Biochemist: This site on bacterial ketosteroid isomerase mixes greasy helical surface with charged side chains and exposed backbone. How does a small binder cover the hydrophobic parts without stranding the polar ones?

The target sequence is: MQENQQLIRNFYTAFQQRDHEGMITCYHPEVHFSDPAFGDLHGKRAMAMWHMLCERGKDLQVSFRDVVATQSSGQAHWEAVYTFSTGHKVHNKIDANFAFQDGLIVRHADQFDLWRWTRMALGIPGVLAGWTPMLQKKVRETAVSGLDKFIANHPEYQ

The starting minibinder is: NKPFFGFGFFSDPEELKELLDILKEAKKEVVKIAKKLGVKNPEKFVSFLFSEEIDSLEEKLRKLQ

Modelled complex:
Amino acid sequence: MQENQQLIRNFYTAFQQRDHEGMITCYHPEVHFSDPAFGDLHGKRAMAMWHMLCERGKDLQVSFRDVVATQSSGQAHWEAVYTFSTGHKVHNKIDANFAFQDGLIVRHADQFDLWRWTRMALGIPGVLAGWTPMLQKKVRETAVSGLDKFIANHPEYQ
Amino acid sequence: NKPFFGFGFFSDPEELKELLDILKEAKKEVVKIAKKLGVKNPEKFVSFLFSEEIDSLEEKLRKLQ
Repeated sequence: MQENQQLIRNFYTAFQQRDHEGMITCYHPEVHFSDPAFGDLHGKRAMAMWHMLCERGKDLQVSFRDVVATQSSGQAHWEAVYTFSTGHKVHNKIDANFAFQDGLIVRHADQFDLWRWTRMALGIPGVLAGWTPMLQKKVRETAVSGLDKFIANHPEYQ
Repeated sequence: NKPFFGFGFFSDPEELKELLDILKEAKKEVVKIAKKLGVKNPEKFVSFLFSEEIDSLEEKLRKLQ
């Protein structure tokens, strides 16, 4: 219980420092990660995604709170503040759920309001279209394509 | 999705092109909705609403090429 709460805190503390190796150390090799934009990522692909965010998050500010865990499951609330590629400021608010195996995170599910994110990141286009399945699918396709390009240049995730 | 969550990708033309594709797809979807709602001149109306964001990104892309 205390060890799993500390594991979650270690994960987000590493993220605050943009320390992707510290984050990855918290993950089980067979980890399953999911969120509204990337969908489902397994193993090295999930690890690569956090590395990419740490590397590209020049002005990223991460905060977290409400960390609770049992031997089998855990939760946290975390938030990210950054400037998106459009120049718009984003303040994303994420609820995370975890499962543990062998003292490591084996499942990590992030939930956030994707439409709210598009409103902040994309402006009027996000307000008008960000709720639609077609745009959300395009966002996912673009996110996954960007991740695959990152992996192509990082043999450790191949 | 974190690459699109504002992690400073303005200097990468490939990422800006993908962002423009997202905005253009959003525009097509809103035009479809506007047509179903009976908006007059739906393409012109929606293009006006989208113009600031698309023009800004196209200018950024031009400066990088």

Structural biologist: It begins with a phenylalanine-rich loop and two helices. The loop and first helix reach the target's strand around F84, and both helices meet the hydrophobic stretch from target L122 to L135. Every structure and outcome here is a model's prediction, untested by experiment.

Biochemist: Taking the starting design as the current lead, are E to V at position 25 and V to E at position 30 worth making in the binder?

Structural biologist: Probably not; binding is predicted to fall. In the first helix, V25 gains packing against target M134, L135 and K138, but E30 keeps only target L128, where valine also covered A129. A charge on that greasy patch may cost more than V25 earns.

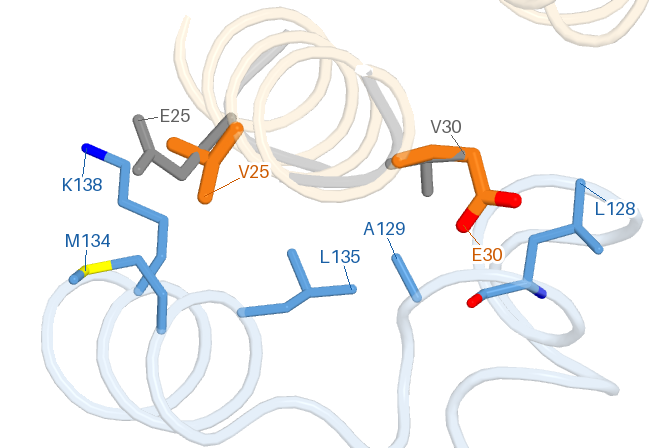
E to V at position 25 and V to E at position 30 near target L128, A129 and M134, with old side chains gray, new ones orange and target residues blue. The close-ups each come from a single predicted structure, whose polar contacts are dashed; the text follows the consensus of the predictions, so the two can differ.

Biochemist: What's the verdict on F to I at position 5 with F to L at position 50?

Structural biologist: Unfavourable, with much weaker predicted binding. In the current lead, the loop's F5 rests on target W117 and the second helix's F50 on target P125. The candidate has no reliable placement. Both changes remove a flat ring, so either could be responsible.

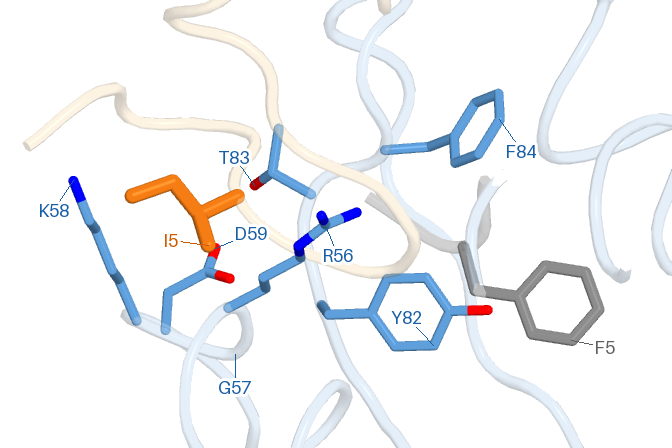
F to I at position 5, overlaid on the earlier pose near target R56, Y82 and F84.

Biochemist: How would you classify binding after K to F at position 2, P to V at position 3 and F to M at position 5?

Structural biologist: Essentially unchanged in the prediction. Position 2 finds no steady partner either way, and position 3 merely grazes the target. M5 gives up the contact with target W117, suggesting that this loop can manage without it. The current lead stays.

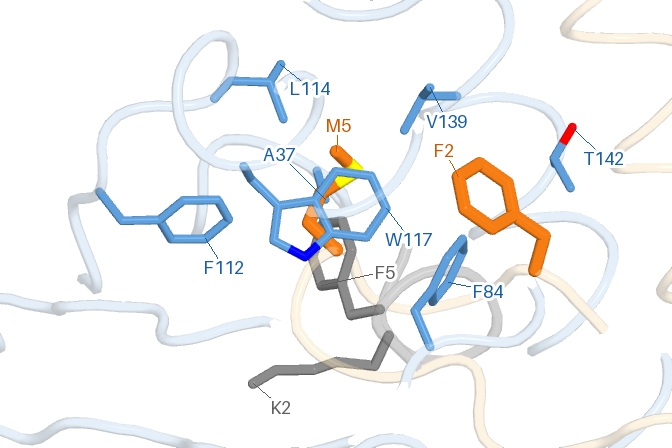
F to M at position 5 and K to F at position 2 near target F84 and W117, with the old binder overlaid on the new pose.

Biochemist: If L to I at position 49 and F to L at position 50 were the only differences, would binding stay the same?

Structural biologist: No, it is expected to drop sharply, and the model cannot settle on a pose. Binder L49 and F50 normally cover target L128 and P125. Leucine at 50 has now featured in two large losses, which hints that the ring matters, since aromatic faces stack well on proline. Neither candidate isolates it, though.

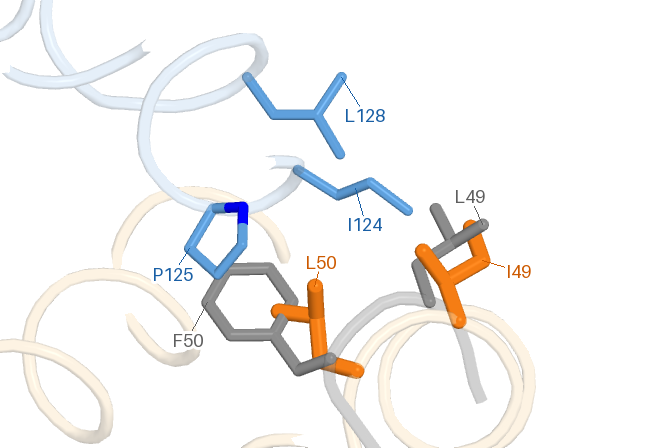
F to L at position 50 and L to I at position 49 beside target I124, P125 and L128.

Biochemist: Is it worth trying F to Y at position 9, E to Y at position 25 and E to Q at position 53?

Structural biologist: Probably not; a large loss of binding is predicted, with no dependable pose. Binder F9 and E25 only brush the target, whereas E53 hydrogen-bonds to target H88 and lies against P125. Neutral glutamine might weaken that bond, but the tyrosines could also be at fault.

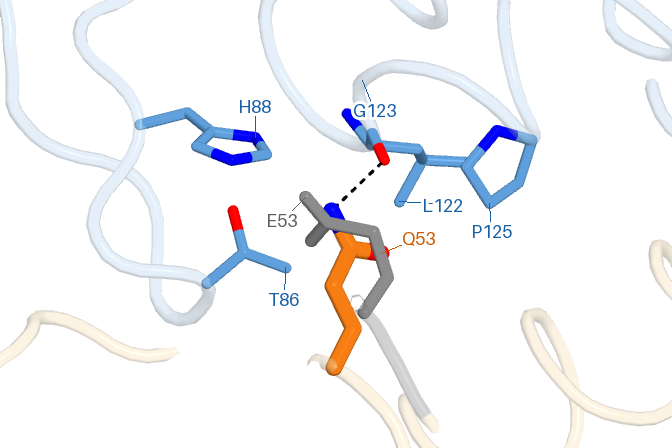
E to Q at position 53 near target H88 and P125.

Biochemist: Your verdict on L to I at position 19 and I to P at position 22?

Structural biologist: Strongly unfavourable for predicted binding, and the placement becomes uncertain. Binder L19 sits on target F84 and T86, and I22 on target K138 and T142. Proline lacks the backbone NH a helix needs, so it plausibly distorts this whole face.

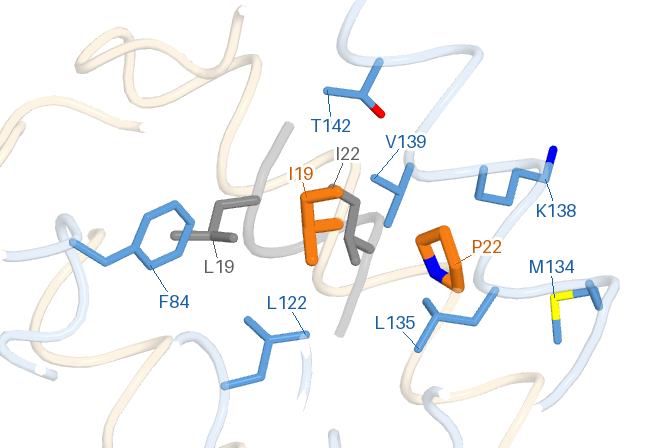
L to I at position 19 and I to P at position 22 near target F84, K138 and T142.

Biochemist: Does binding increase, decrease or hold with K to N at position 2 and K to R at position 60?

Structural biologist: It increases in the model, and this candidate becomes the current lead. N2 lightly touches target F38 and R56, where lysine had no steady partner. In the second helix, K60 only skimmed target S85 to G87, while R60 hydrogen-bonds to the S85 backbone. Arginine's guanidinium suits exposed carbonyls, though the two changes share the credit.

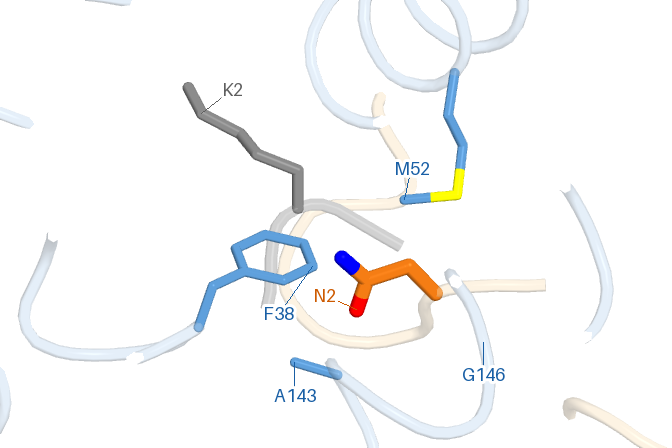
K to N at position 2 near target F38 and M52, with the old binder overlaid on the new pose.

Biochemist: Would binding be the same with P to V at position 3, G to T at position 6 and E to W at position 18?

Structural biologist: No, it is predicted to be far weaker. W18 lies against target T142 and S145 but forfeits glutamate's salt bridge to target K149. V3 and T6 add little contact, and binder F4 loses target F84. The missing charge or a stiffer loop without its glycine could explain it.

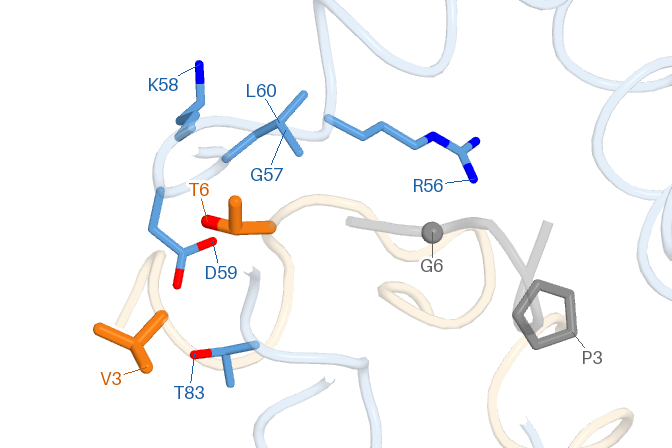
P to V at position 3 and G to T at position 6 near target R56 and T83, with the old binder overlaid on the new pose.

Biochemist: Are F to Q at position 7 and E to N at position 29 worthwhile?

Structural biologist: Probably not; predicted binding falls a long way. Binder F7 nestles among target L53, G57, L60 and Y82, while Q7 only grazes R56 and T83. N29 keeps target M134 but loses T132. Target K138 also trades a salt bridge with binder D21 for packing with E25, so several losses coincide.

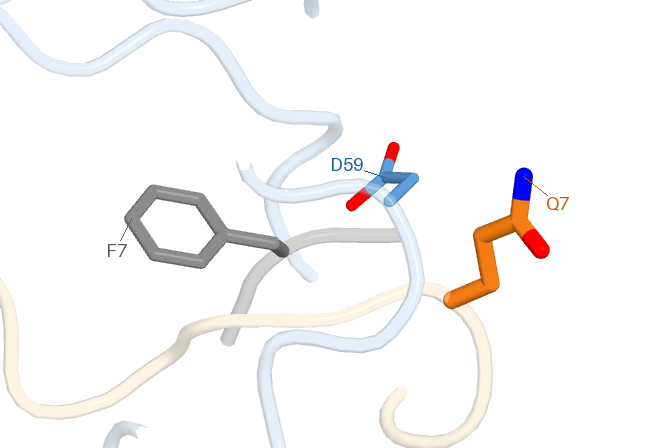
F to Q at position 7 near target D59, with the old binder overlaid on the new pose.

Biochemist: What's the verdict on G to A at position 6, L to N at position 23 and R to K at position 60?

Structural biologist: Unfavourable, with far weaker modelled binding and no trustworthy pose. The candidate removes a flexible glycine, the arginine that bonds to target S85, and the leucine covering target L122 and P125. Small, polar asparagine seems a poor match for that hydrophobic pair.

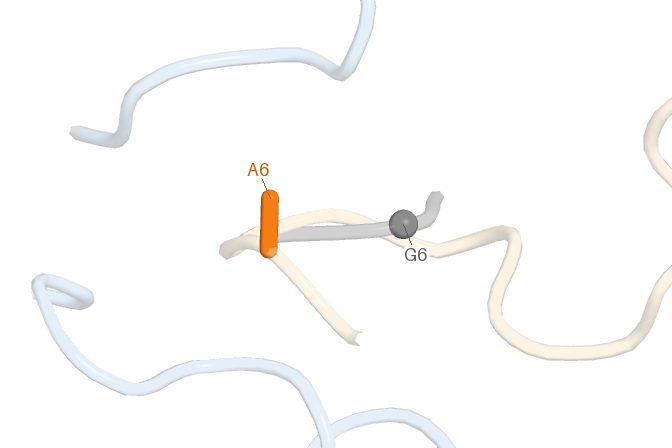
G to A at position 6, overlaid on the earlier pose, with no target residue close enough to draw.

Biochemist: Classify the effect of F to I at position 4 and F to D at position 7.

Structural biologist: Predicted binding is about unchanged, so the current lead stays. I4 keeps target W117, loses F84 and V139, and adds a backbone hydrogen bond to Y82. D7 abandons the hydrophobic cluster around target L53. The new bond may compensate, but the contacts don't fully explain this tolerance. It cautions against blaming the earlier glutamine result on losing F7 alone.

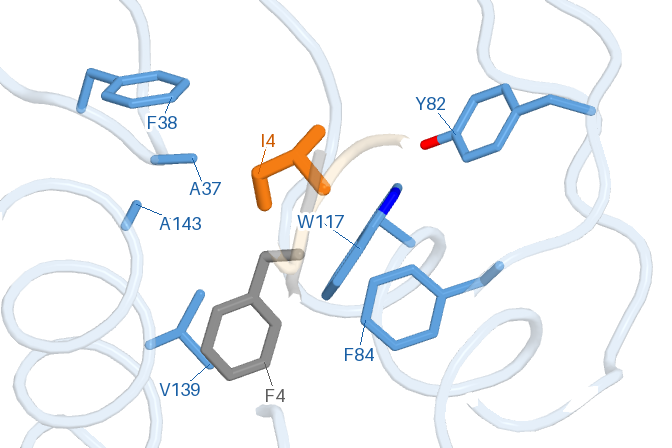
F to I at position 4 near target Y82, F84 and W117.

Biochemist: With F to Y at position 4, F to A at position 10 and E to D at position 25, would binding remain the same?

Structural biologist: No, it is predicted to increase, making this the current lead. Y4 leaves target F84, W117 and V139 for R56 and F150, and binder F5 takes over F84. A10 still touches target S85 and now pairs with it backbone to backbone, as does binder G6. Perhaps the smaller side chain lets the loop approach more closely. D25 meets target M134 and forms a salt bridge with K138. Any of these could contribute.

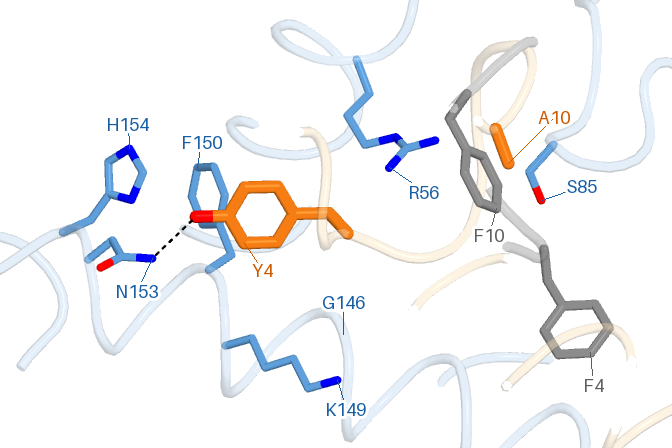
F to Y at position 4 and F to A at position 10 near target R56, S85 and F150, with the old binder overlaid on the new pose.

Biochemist: Would A to H at position 10 and R to L at position 60 pay off?

Structural biologist: Probably not; the model expects much weaker binding. H10 loses alanine's hold on target S85, and leucine's side chain cannot replace arginine's hydrogen bonds to the S85 and T86 backbone. Binder E15 and L19 also lose packing there, suggesting that the grip on this target loop loosens as a whole.

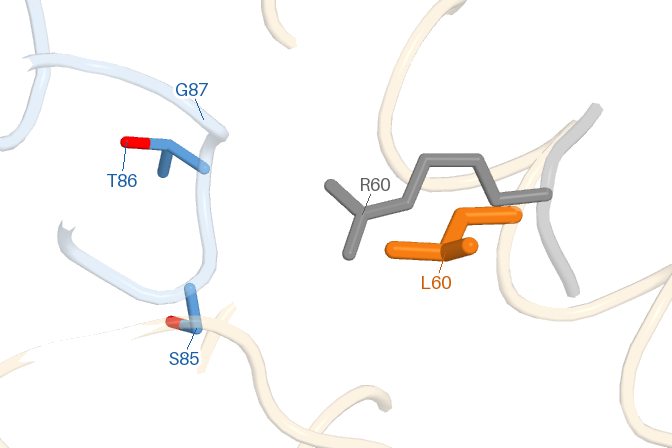
R to L at position 60 beside target S85, T86 and G87.

Biochemist: And the verdict on F to I at position 9 with A to G at position 26?

Structural biologist: Neutral, with predicted binding much the same. I9 lies on target G87 as phenylalanine did. G26 has less contact with target L135, but binder I22 picks it up, and F50 gains target L128. Neighbours seem to make up the difference. Neither change is kept.

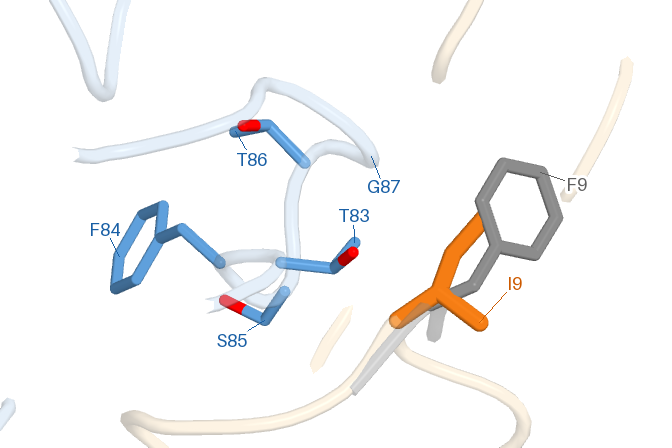
F to I at position 9 near target S85, T86 and G87.

Biochemist: How do you classify E to P at position 15 with V to M at position 30?

Structural biologist: Greatly decreased binding, by prediction, with no convincing pose. Binder E15 forms a salt bridge to target R56 and a hydrogen bond to S85. Proline offers neither and may strain the helix. Methionine might also fit target L128 and A129 less well than compact valine.

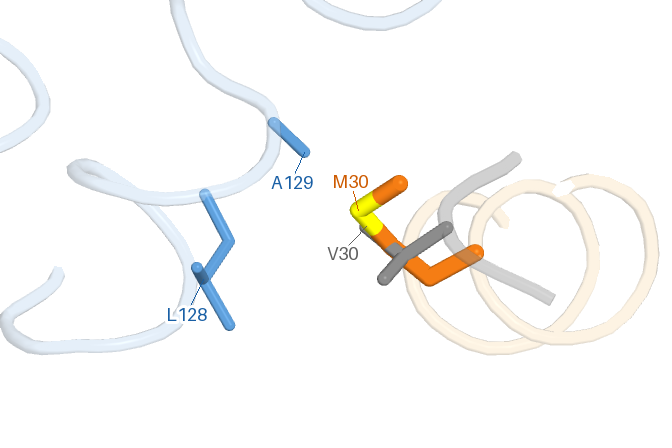
V to M at position 30 beside target L128 and A129.

Biochemist: If only L to E at position 19 and L to M at position 23 differed, would binding hold?

Structural biologist: No, a steep decline is predicted. M23 keeps leucine's contacts with target L122 and P125. E19 hydrogen-bonds to target S85 but loses the packing across F84 to T86. That points toward position 19, where a carboxylate is a poor substitute for hydrophobic cover.

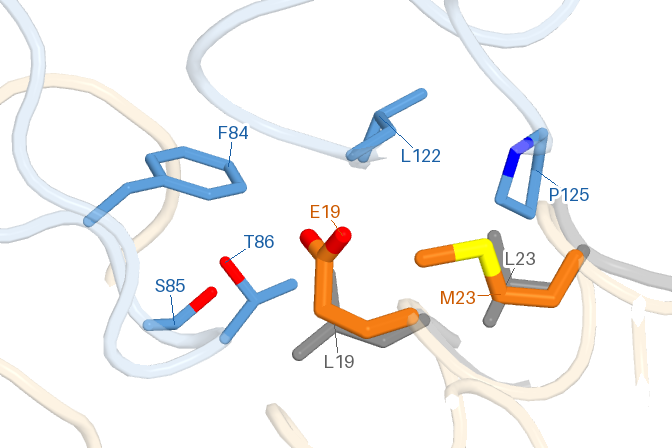
L to E at position 19 and L to M at position 23 near target F84, T86, L122 and P125.

Biochemist: Are F to I at position 5, E to K at position 14 and L to R at position 19 worth it?

Structural biologist: Probably not; computed binding is far weaker and the pose is unresolved. Binder F5 covers target F84, T142 and A143 in the current lead. K14 puts a positive charge where glutamate paired with target K149, and R19 puts another at leucine's hydrophobic contact. Their separate costs are unknown.

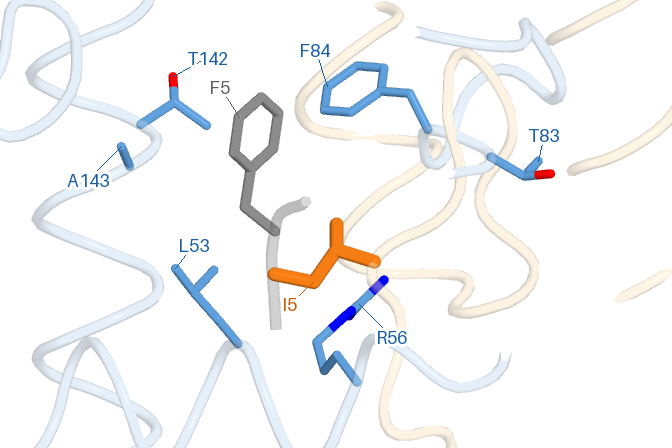
F to I at position 5, overlaid on the earlier pose near target F84, T142 and A143.

Biochemist: Which design comes out best overall?

Structural biologist: The current lead, carrying N2, Y4, A10, D25 and R60. Its modelled interface is confident, and it is predicted to bind far better than the start.

Its sequence is: NNPYFGFGFASDPEELKELLDILKDAKKEVVKIAKKLGVKNPEKFVSFLFSEEIDSLEERLRKLQ

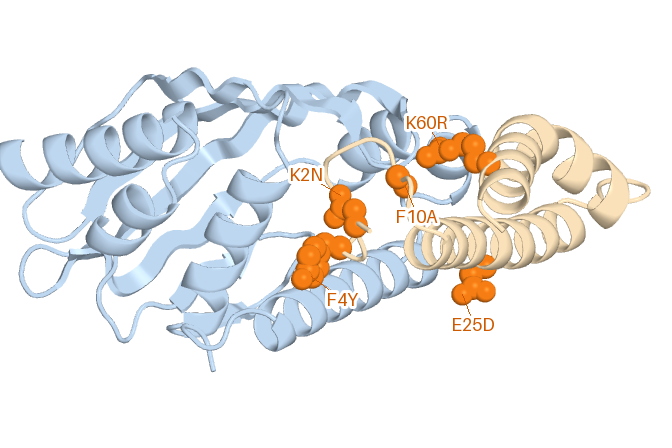
The final complex, with the target pale blue, the binder pale orange and side chains that differ from the start as orange spheres.

Biochemist: So what does this target want from a binder?

Structural biologist: The predictions favor hydrophobic cover bordered by matched polar groups, though changes always come in combination, so individual preferences are inferences. Binder L19 covers target F84, while I22, L23, V30, L49 and F50 cover the target's helical surface. Acidic residues at binder positions 14 and 18 meet target K149, and those at 15, 25 and 53 meet target R56, K138 and H88, respectively. Around target S85, the models favor backbone pairing through small binder residues G6, G8 and A10, supported by R60.

The binder's loop is more forgiving elsewhere: Y4, F5, F7 and F9 all contact the target, yet each position accepts a non-aromatic residue in some candidate. The predictions argue against proline within the first helix, charged or polar side chains at 19, 23 and 30, bulk at 6, and giving up the ring at 50 or the acidic partners of target K149.